# Shaping a minibinder for a Paenibacillus immunity protein

Our target is an immunity 70 family protein from Paenibacillus.

Target sequence: MAVAFKAEFLYYVVGSGSFLHSFFSTIAYRLESKEWGSVYPILMKQLYDSKVESESLPELRNEVVRVREELKLFPPTDIIWDFDDLSKQPPWGDNISPEITSLSNYFVSSEGKDLFNLILMAIDEATEAGITLEITEFP

Starting binder: GAIKELKAIMRDFDDELFALRDNGASEEEAEELFDSFLDEVDELKDDFKKNKKDEERFYNLLYQAVQVYESVRDKIIKKEEERLERAANQ

Predicted starting complex, target first:
Amino acid sequence: MAVAFKAEFLYYVVGSGSFLHSFFSTIAYRLESKEWGSVYPILMKQLYDSKVESESLPELRNEVVRVREELKLFPPTDIIWDFDDLSKQPPWGDNISPEITSLSNYFVSSEGKDLFNLILMAIDEATEAGITLEITEFP
Amino acid sequence: GAIKELKAIMRDFDDELFALRDNGASEEEAEELFDSFLDEVDELKDDFKKNKKDEERFYNLLYQAVQVYESVRDKIIKKEEERLERAANQ
């Protein structure tokens, strides 16, 4: 089952729910001292748990840009697949493209798109339209 | 403007496509809906040719609709094949 970022009727497809959860898990563990939502609350609480209202989208964008920058300092092996079970590993193990040089470019959608580019496109669309952004099941 | 009209067409397409999925439609019915959608979108194409940015946005939005269509069509096809297999095995 696939999940997507949704801006009204537009879907930005990500991949599996567990893959997307690994993105949030890595942020919480590596950038928030294992305290989920303590540093990037719009991303880690509002988007992760429900919806981001249009007035919060500019700060969400700032959080995403900052997360992307900070993750450049972490090798791909620092991935946290599941915050709730640290023994879980990515299904592909260490078999990753040599073009992946840090956690900043580690996350690639099922359609081959950089996840940071994908979420920024979704934020920009929702911002322009003055609407909410959410995570939902891809139909 | 043209972008508002395009979004309305896409919104209606999604609603109709999901209704086909939910009502057990055939692949042919989904394809007919998609062809009609593409015809409507094509009528707006020239309104987005004013500059490269508008044209790029037009095709990005169309790509979004194609991704949704292909996903839902695949589910419609799978359900149709399952119904036909059950009928053949009775």

Every structure and binding change here is a computational prediction, not a measurement.

## 1. K75L

We begin in the binder's third helix, where Lys75 rests against the target's Pro139 and hydrogen-bonds to its backbone. In the K75L variant, predicted binding is far weaker than in the template, our name for the best design so far.

No reliable docking emerges. Pro139 ends the modelled target chain, and its exposed oxygens probably suit lysine's charged tip, which leucine lacks.

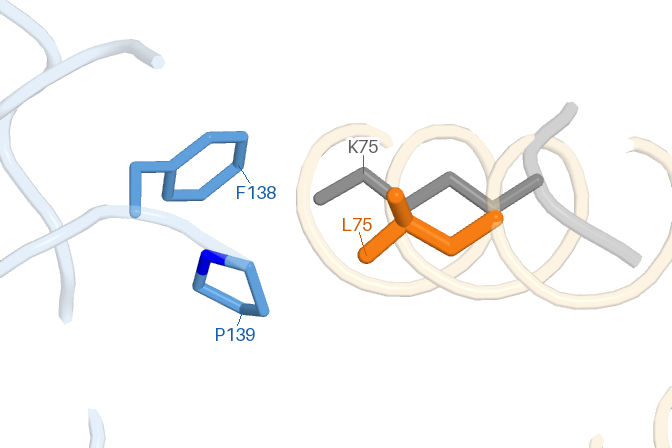
K75L near target Phe138 and Pro139, with the old side chain gray, the new one orange and target residues blue. In every panel, a dashed line is a polar contact in that particular model; some don't hold up in repeat predictions, and the text doesn't count them.

## 2. R57Y

On the same helix, Arg57 forms salt bridges with target Glu125 and Glu128. According to the structural model, R57Y greatly decreases binding.

The binder's placement becomes uncertain, plausibly because neutral tyrosine cannot pair with this acidic patch as arginine does.

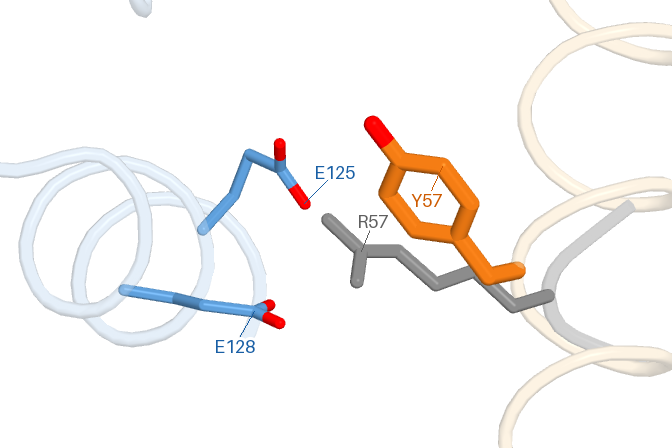
R57Y laid onto the template's pose, beside target Glu125 and Glu128.

## 3. R11M

Over on the first helix, Arg11 pairs with target Glu8 and leans on Phe9. Our summary for R11M: a neutral change in predicted binding, so the template stays.

Methionine still touches Phe9, while binder Lys7 takes over the bridge to Glu8, which may make up for the missing charge.

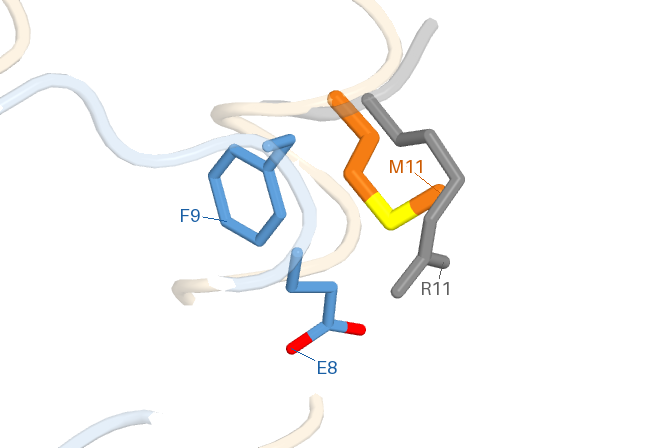
R11M beside target Glu8 and Phe9.

## 4. M10L

Next door, binder Met10 also lies against target Phe9. With M10L, the modelled bond with the target is far stronger, and this becomes our template.

Leucine keeps the Phe9 contact. Elsewhere, binder Lys7 gains a salt bridge to target Glu128, and binder Asn60 and Tyr63 meet target Met121 and Lys113, respectively. Perhaps the branched, less flexible leucine seats the helices better.

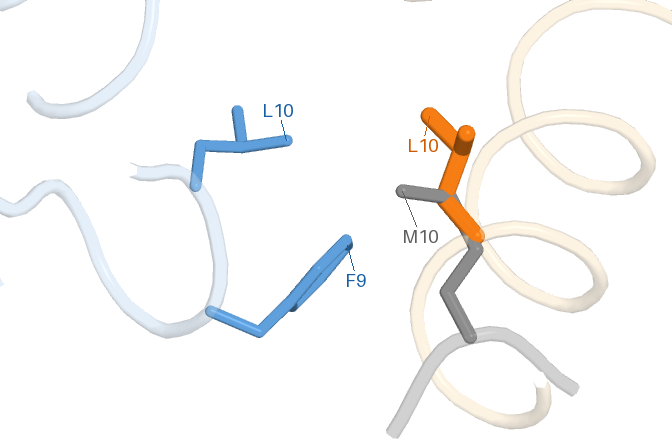
M10L beside the target's Phe9 and Leu10.

## 5. E70R

What about reversing a charge? Glu70, in the third helix, has no lasting contact with the target. The model says that E70R leaves binding essentially unaffected.

Arginine finds no steady partner either, which probably explains the indifference. We keep glutamate.

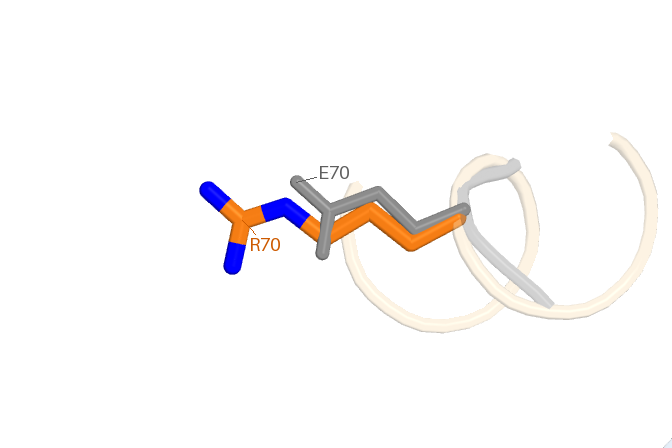
E70R, with no target residue near enough to draw.

## 6. E43G

Glu43 sits in the binder's second helix, also without a steady target contact. The computed verdict on E43G: a neutral change, and we do not carry it forward.

Glycine likewise makes no lasting contact. It often destabilizes helices, but any such cost does not show here.

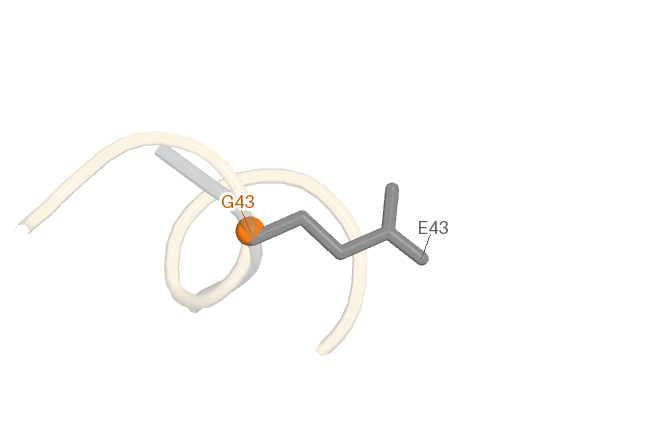
E43G, with no target residue in drawing range.

## 7. D54M

Back in the third helix, Asp54 has no regular partner on the target. In the D54M variant, the expected bond is much weaker than in the template.

Methionine gains no contact, and binder Lys7 loses its bridge to target Glu128. The effect may be indirect, since contacts at position 54 do not explain it.

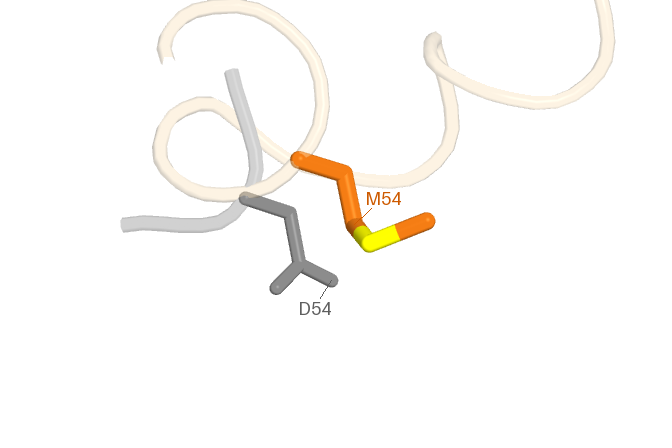
D54M, with no target residue close enough to show.

## 8. R11E

We return to binder Arg11, which touches target Glu8 and Phe9 and forms a salt bridge with the former. According to the model, R11E decreases binding.

Glutamate still touches Phe9, but the charge pairs reshuffle. Binder Lys7 leaves target Glu125 and Glu128 for Glu8, and binder Lys53 replaces Arg57 at Glu128. Since methionine is tolerated on the earlier template, the likely trouble is adding negative charge near an acidic surface.

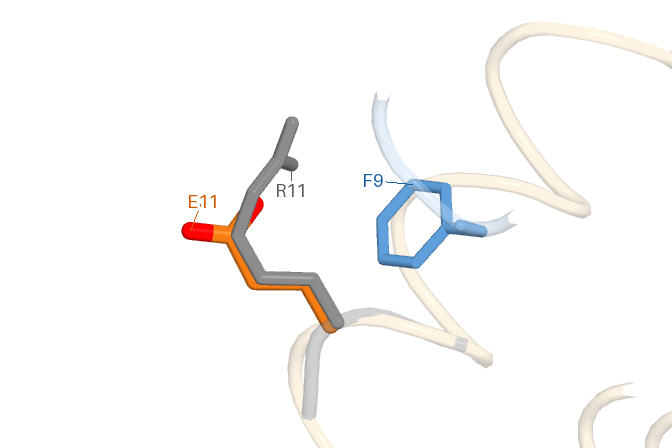
R11E beside target Phe9, with the old binder laid onto the new pose.

## 9. K75L

Now we try K75L with M10L in place. Here binder Lys75 still hydrogen-bonds to the backbone of target Pro139. Summing up the prediction: a large setback.

Again there is no dependable pose, consistent with leucine being unable to donate that hydrogen bond.

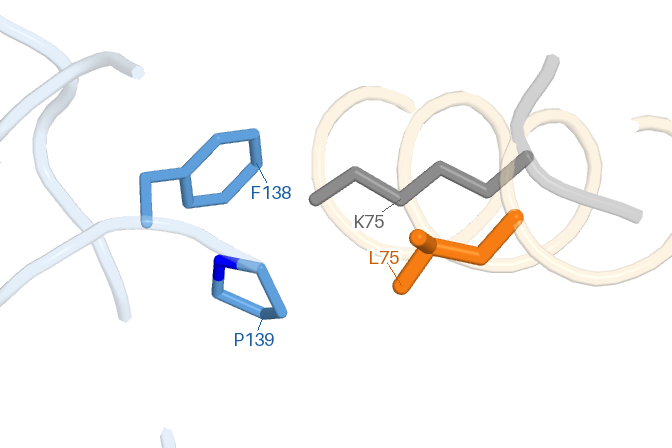
K75L near target Phe138 and Pro139.

## 10. S71N

A helical turn away, binder Ser71 touches target Phe138 and hydrogen-bonds to the Pro139 backbone. In the S71N variant, predicted binding is stronger, so our template now carries M10L+S71N.

Asparagine stays against Phe138 and reaches target Glu111, with hydrogen bonding that includes a backbone link. Binder Arg21 picks up the Pro139 backbone, and binder Phe18 meets Phe138. Binder Lys7 trades target Glu128 for Glu8, while binder Arg57 loses its Glu128 bridge and Gln67 its Glu111 contact. The longer amide probably helps by tying in the Glu111 loop.

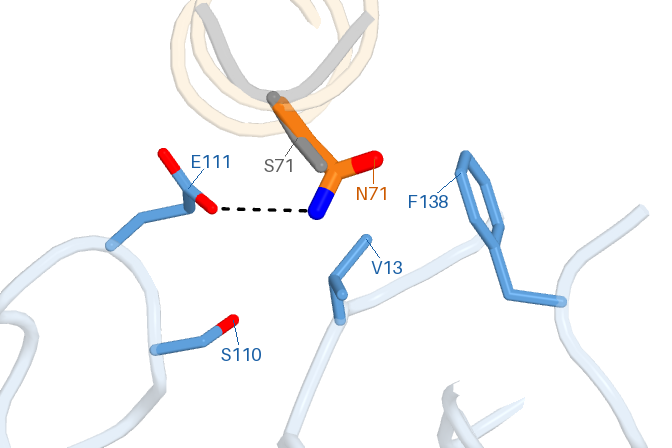
S71N among target Val13, Ser110, Glu111 and Phe138, with the old binder laid onto the new pose.

## 11. D74N

Binder Asp74, in the third helix, lies near target Glu111, negative beside negative. In the model, D74N sharply decreases binding.

The complex has no trustworthy arrangement. You might expect removing a repulsion to help, and the contacts do not tell us why it fails.

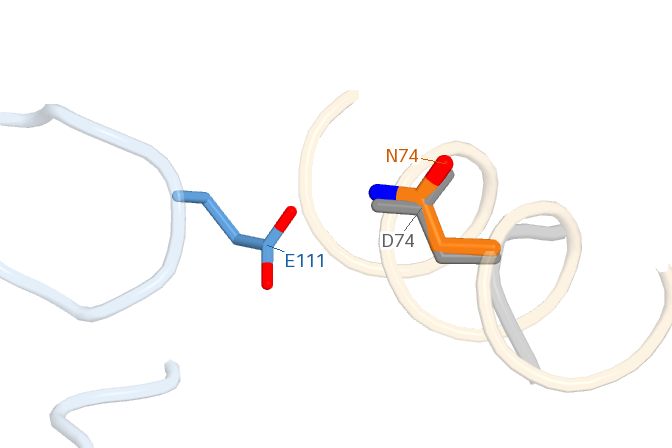
D74N laid onto the template's pose, near target Glu111.

## 12. L61H

Further back along that helix, Leu61 nestles against target Leu10 and Glu125. Our summary for L61H: a major predicted setback.

Histidine still touches target Leu10, but the binder shifts. Despite some new packing, binder Lys7, Phe18 and Arg21 lose their respective links to target Glu125, Phe138 and Pro139. A polar ring probably fits this spot less well than leucine.

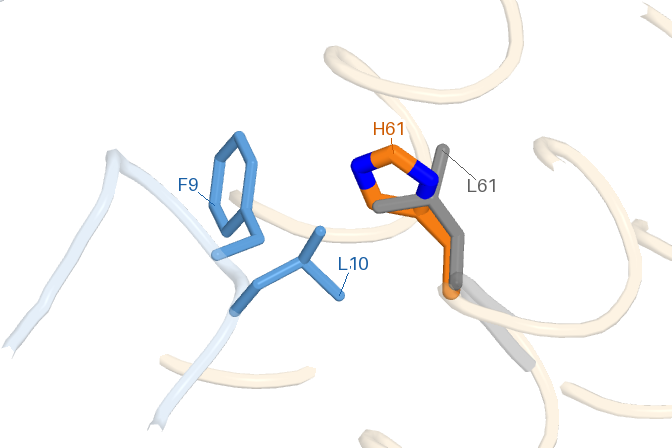
L61H beside target Phe9 and Leu10, with the old binder laid onto the new pose.

## 13. K53V

Lys53, early in the third helix, forms a salt bridge with target Glu128. With K53V, computed binding is far weaker than in the template.

The model cannot place the binder with confidence. Short, uncharged valine cannot make that bridge, and its low preference for helices may add to the cost.

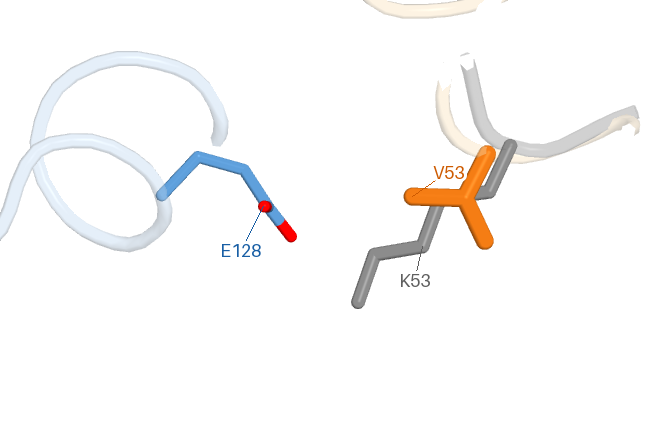
K53V laid onto the template's pose, near target Glu128.

## 14. Y63Q

Tyr63, on the same helix, lies against target Lys113 and Met121. According to the structural model, Y63Q greatly reduces binding.

Glutamine holds no steady contact, and the pose moves. The binder gains packing around target Glu8, Phe9 and Tyr11, but loses its Lys7 bridge to Glu8, Phe18 contact with Phe138 and Arg21 bond to Pro139. Tyrosine's broad ring likely helps hold the orientation.

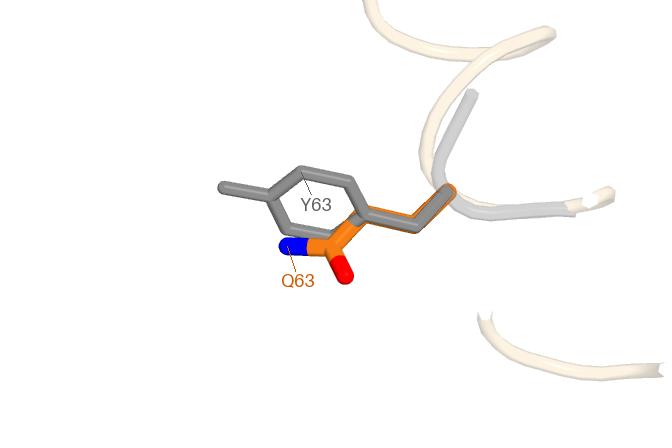
Y63Q, with the old binder laid onto the new pose and no target residue near enough to draw.

## 15. Q64E

Its neighbor Gln64 touches target Leu10 and Tyr12 and hydrogen-bonds to the backbone of Tyr11, all in a strand. The predicted verdict on Q64E: a large step back.

Glutamate keeps Tyr12, meets target Met121 and pairs with Lys113, but gives up Leu10 and the backbone bond as other contacts rearrange. Its side chain cannot donate a hydrogen bond, and the new salt bridge apparently does not compensate.

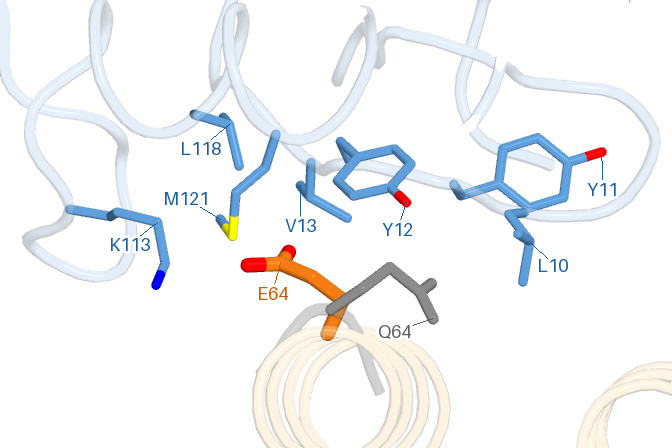
Q64E among target Leu10, Tyr11, Tyr12, Val13, Lys113, Leu118 and Met121.

## 16. N60I

One turn earlier, binder Asn60 rests on target Met121. In the N60I variant, the bond with the target is expected to be far weaker.

No convincing pose results. A hydrophobic residue seems a natural partner for methionine, so the contact alone offers no explanation; isoleucine's branched shape may fit poorly.

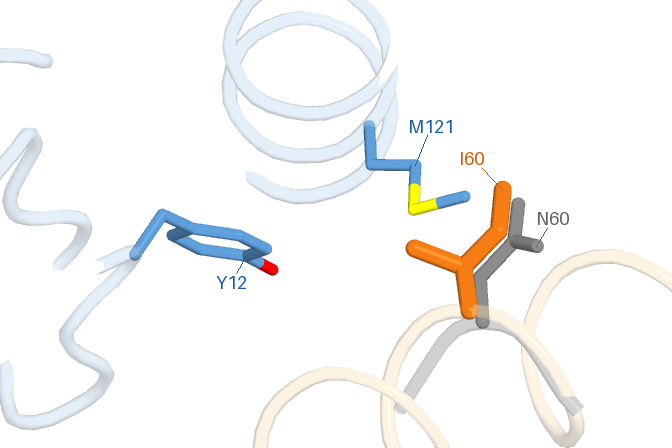
N60I laid onto the template's pose, near target Tyr12 and Met121.

## 17. R21L

In the first helix, Arg21 hydrogen-bonds to the backbone of target Pro139. The model has R21L decreasing binding steeply.

The docking becomes uncertain. As at position 75, leucine presumably has little to offer the oxygens at the target's chain end.

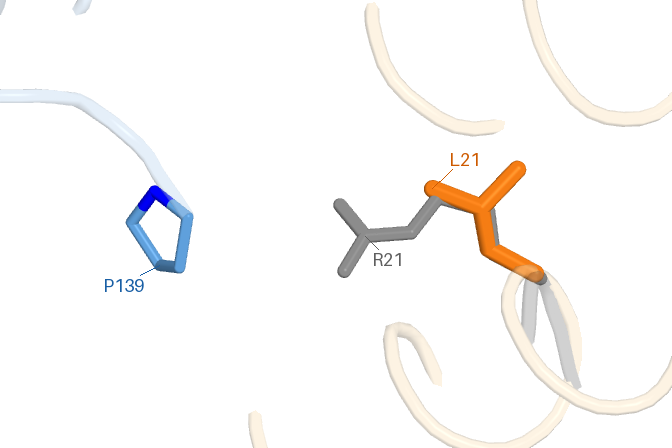
R21L laid onto the template's pose, near target Pro139.

## 18. R21Y

Suppose we replace that same Arg21, bonded to target Pro139, with tyrosine. Summary for R21Y: a large setback in predicted binding.

Again the binder has no reliable placement. Tyrosine can donate a hydrogen bond, so the two replacements together suggest that arginine's charge or flexible reach matters.

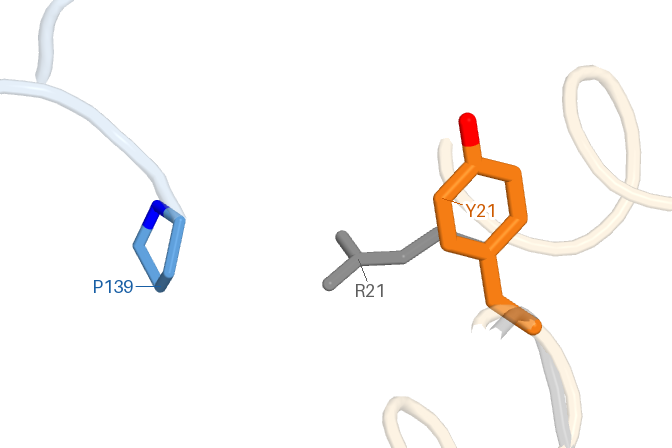
R21Y laid onto the template's pose, near target Pro139.

## What this target wants

Our best design is M10L+S71N, predicted to bind far better than the start, with a confidently modelled interface.

Final binder: GAIKELKAILRDFDDELFALRDNGASEEEAEELFDSFLDEVDELKDDFKKNKKDEERFYNLLYQAVQVYENVRDKIIKKEEERLERAANQ

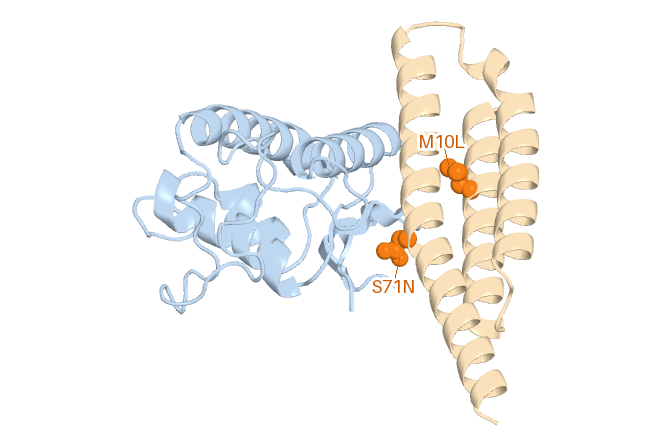
The whole final complex, with the target pale blue, the binder pale orange and the M10L+S71N side chains as orange spheres.

The predictions favor an interface carried by the binder's first and third helices. For packing, they favor leucine at 10 against target Phe9, leucine at 61 against target Leu10, and tyrosine at 63 across target Lys113 and Met121. They also favor neutral amides: asparagine at 60 by target Met121, glutamine at 64 on the target's Tyr11 backbone, and asparagine at 71 between target Glu111 and Phe138. Binder Phe18, Gln67, Val68 and Val72 add packing, though no variant tests them.

Around this center, the predictions favor positive side chains: binder Lys7, Lys53 and Arg57 facing the target's Glu8, Glu125 and Glu128, and binder Arg21 at the target's chain end. Binder Lys75 matters in the earlier templates, although it has no steady contact in the final one.

They disfavor trading the basic residues at 21, 53, 57 or 75 for hydrophobic or aromatic ones, placing glutamate at 11 or 64, and making 61 or 63 more polar. They also favor keeping binder Asp54 and Asp74, a reminder that a residue with no attractive contact is not necessarily free to change.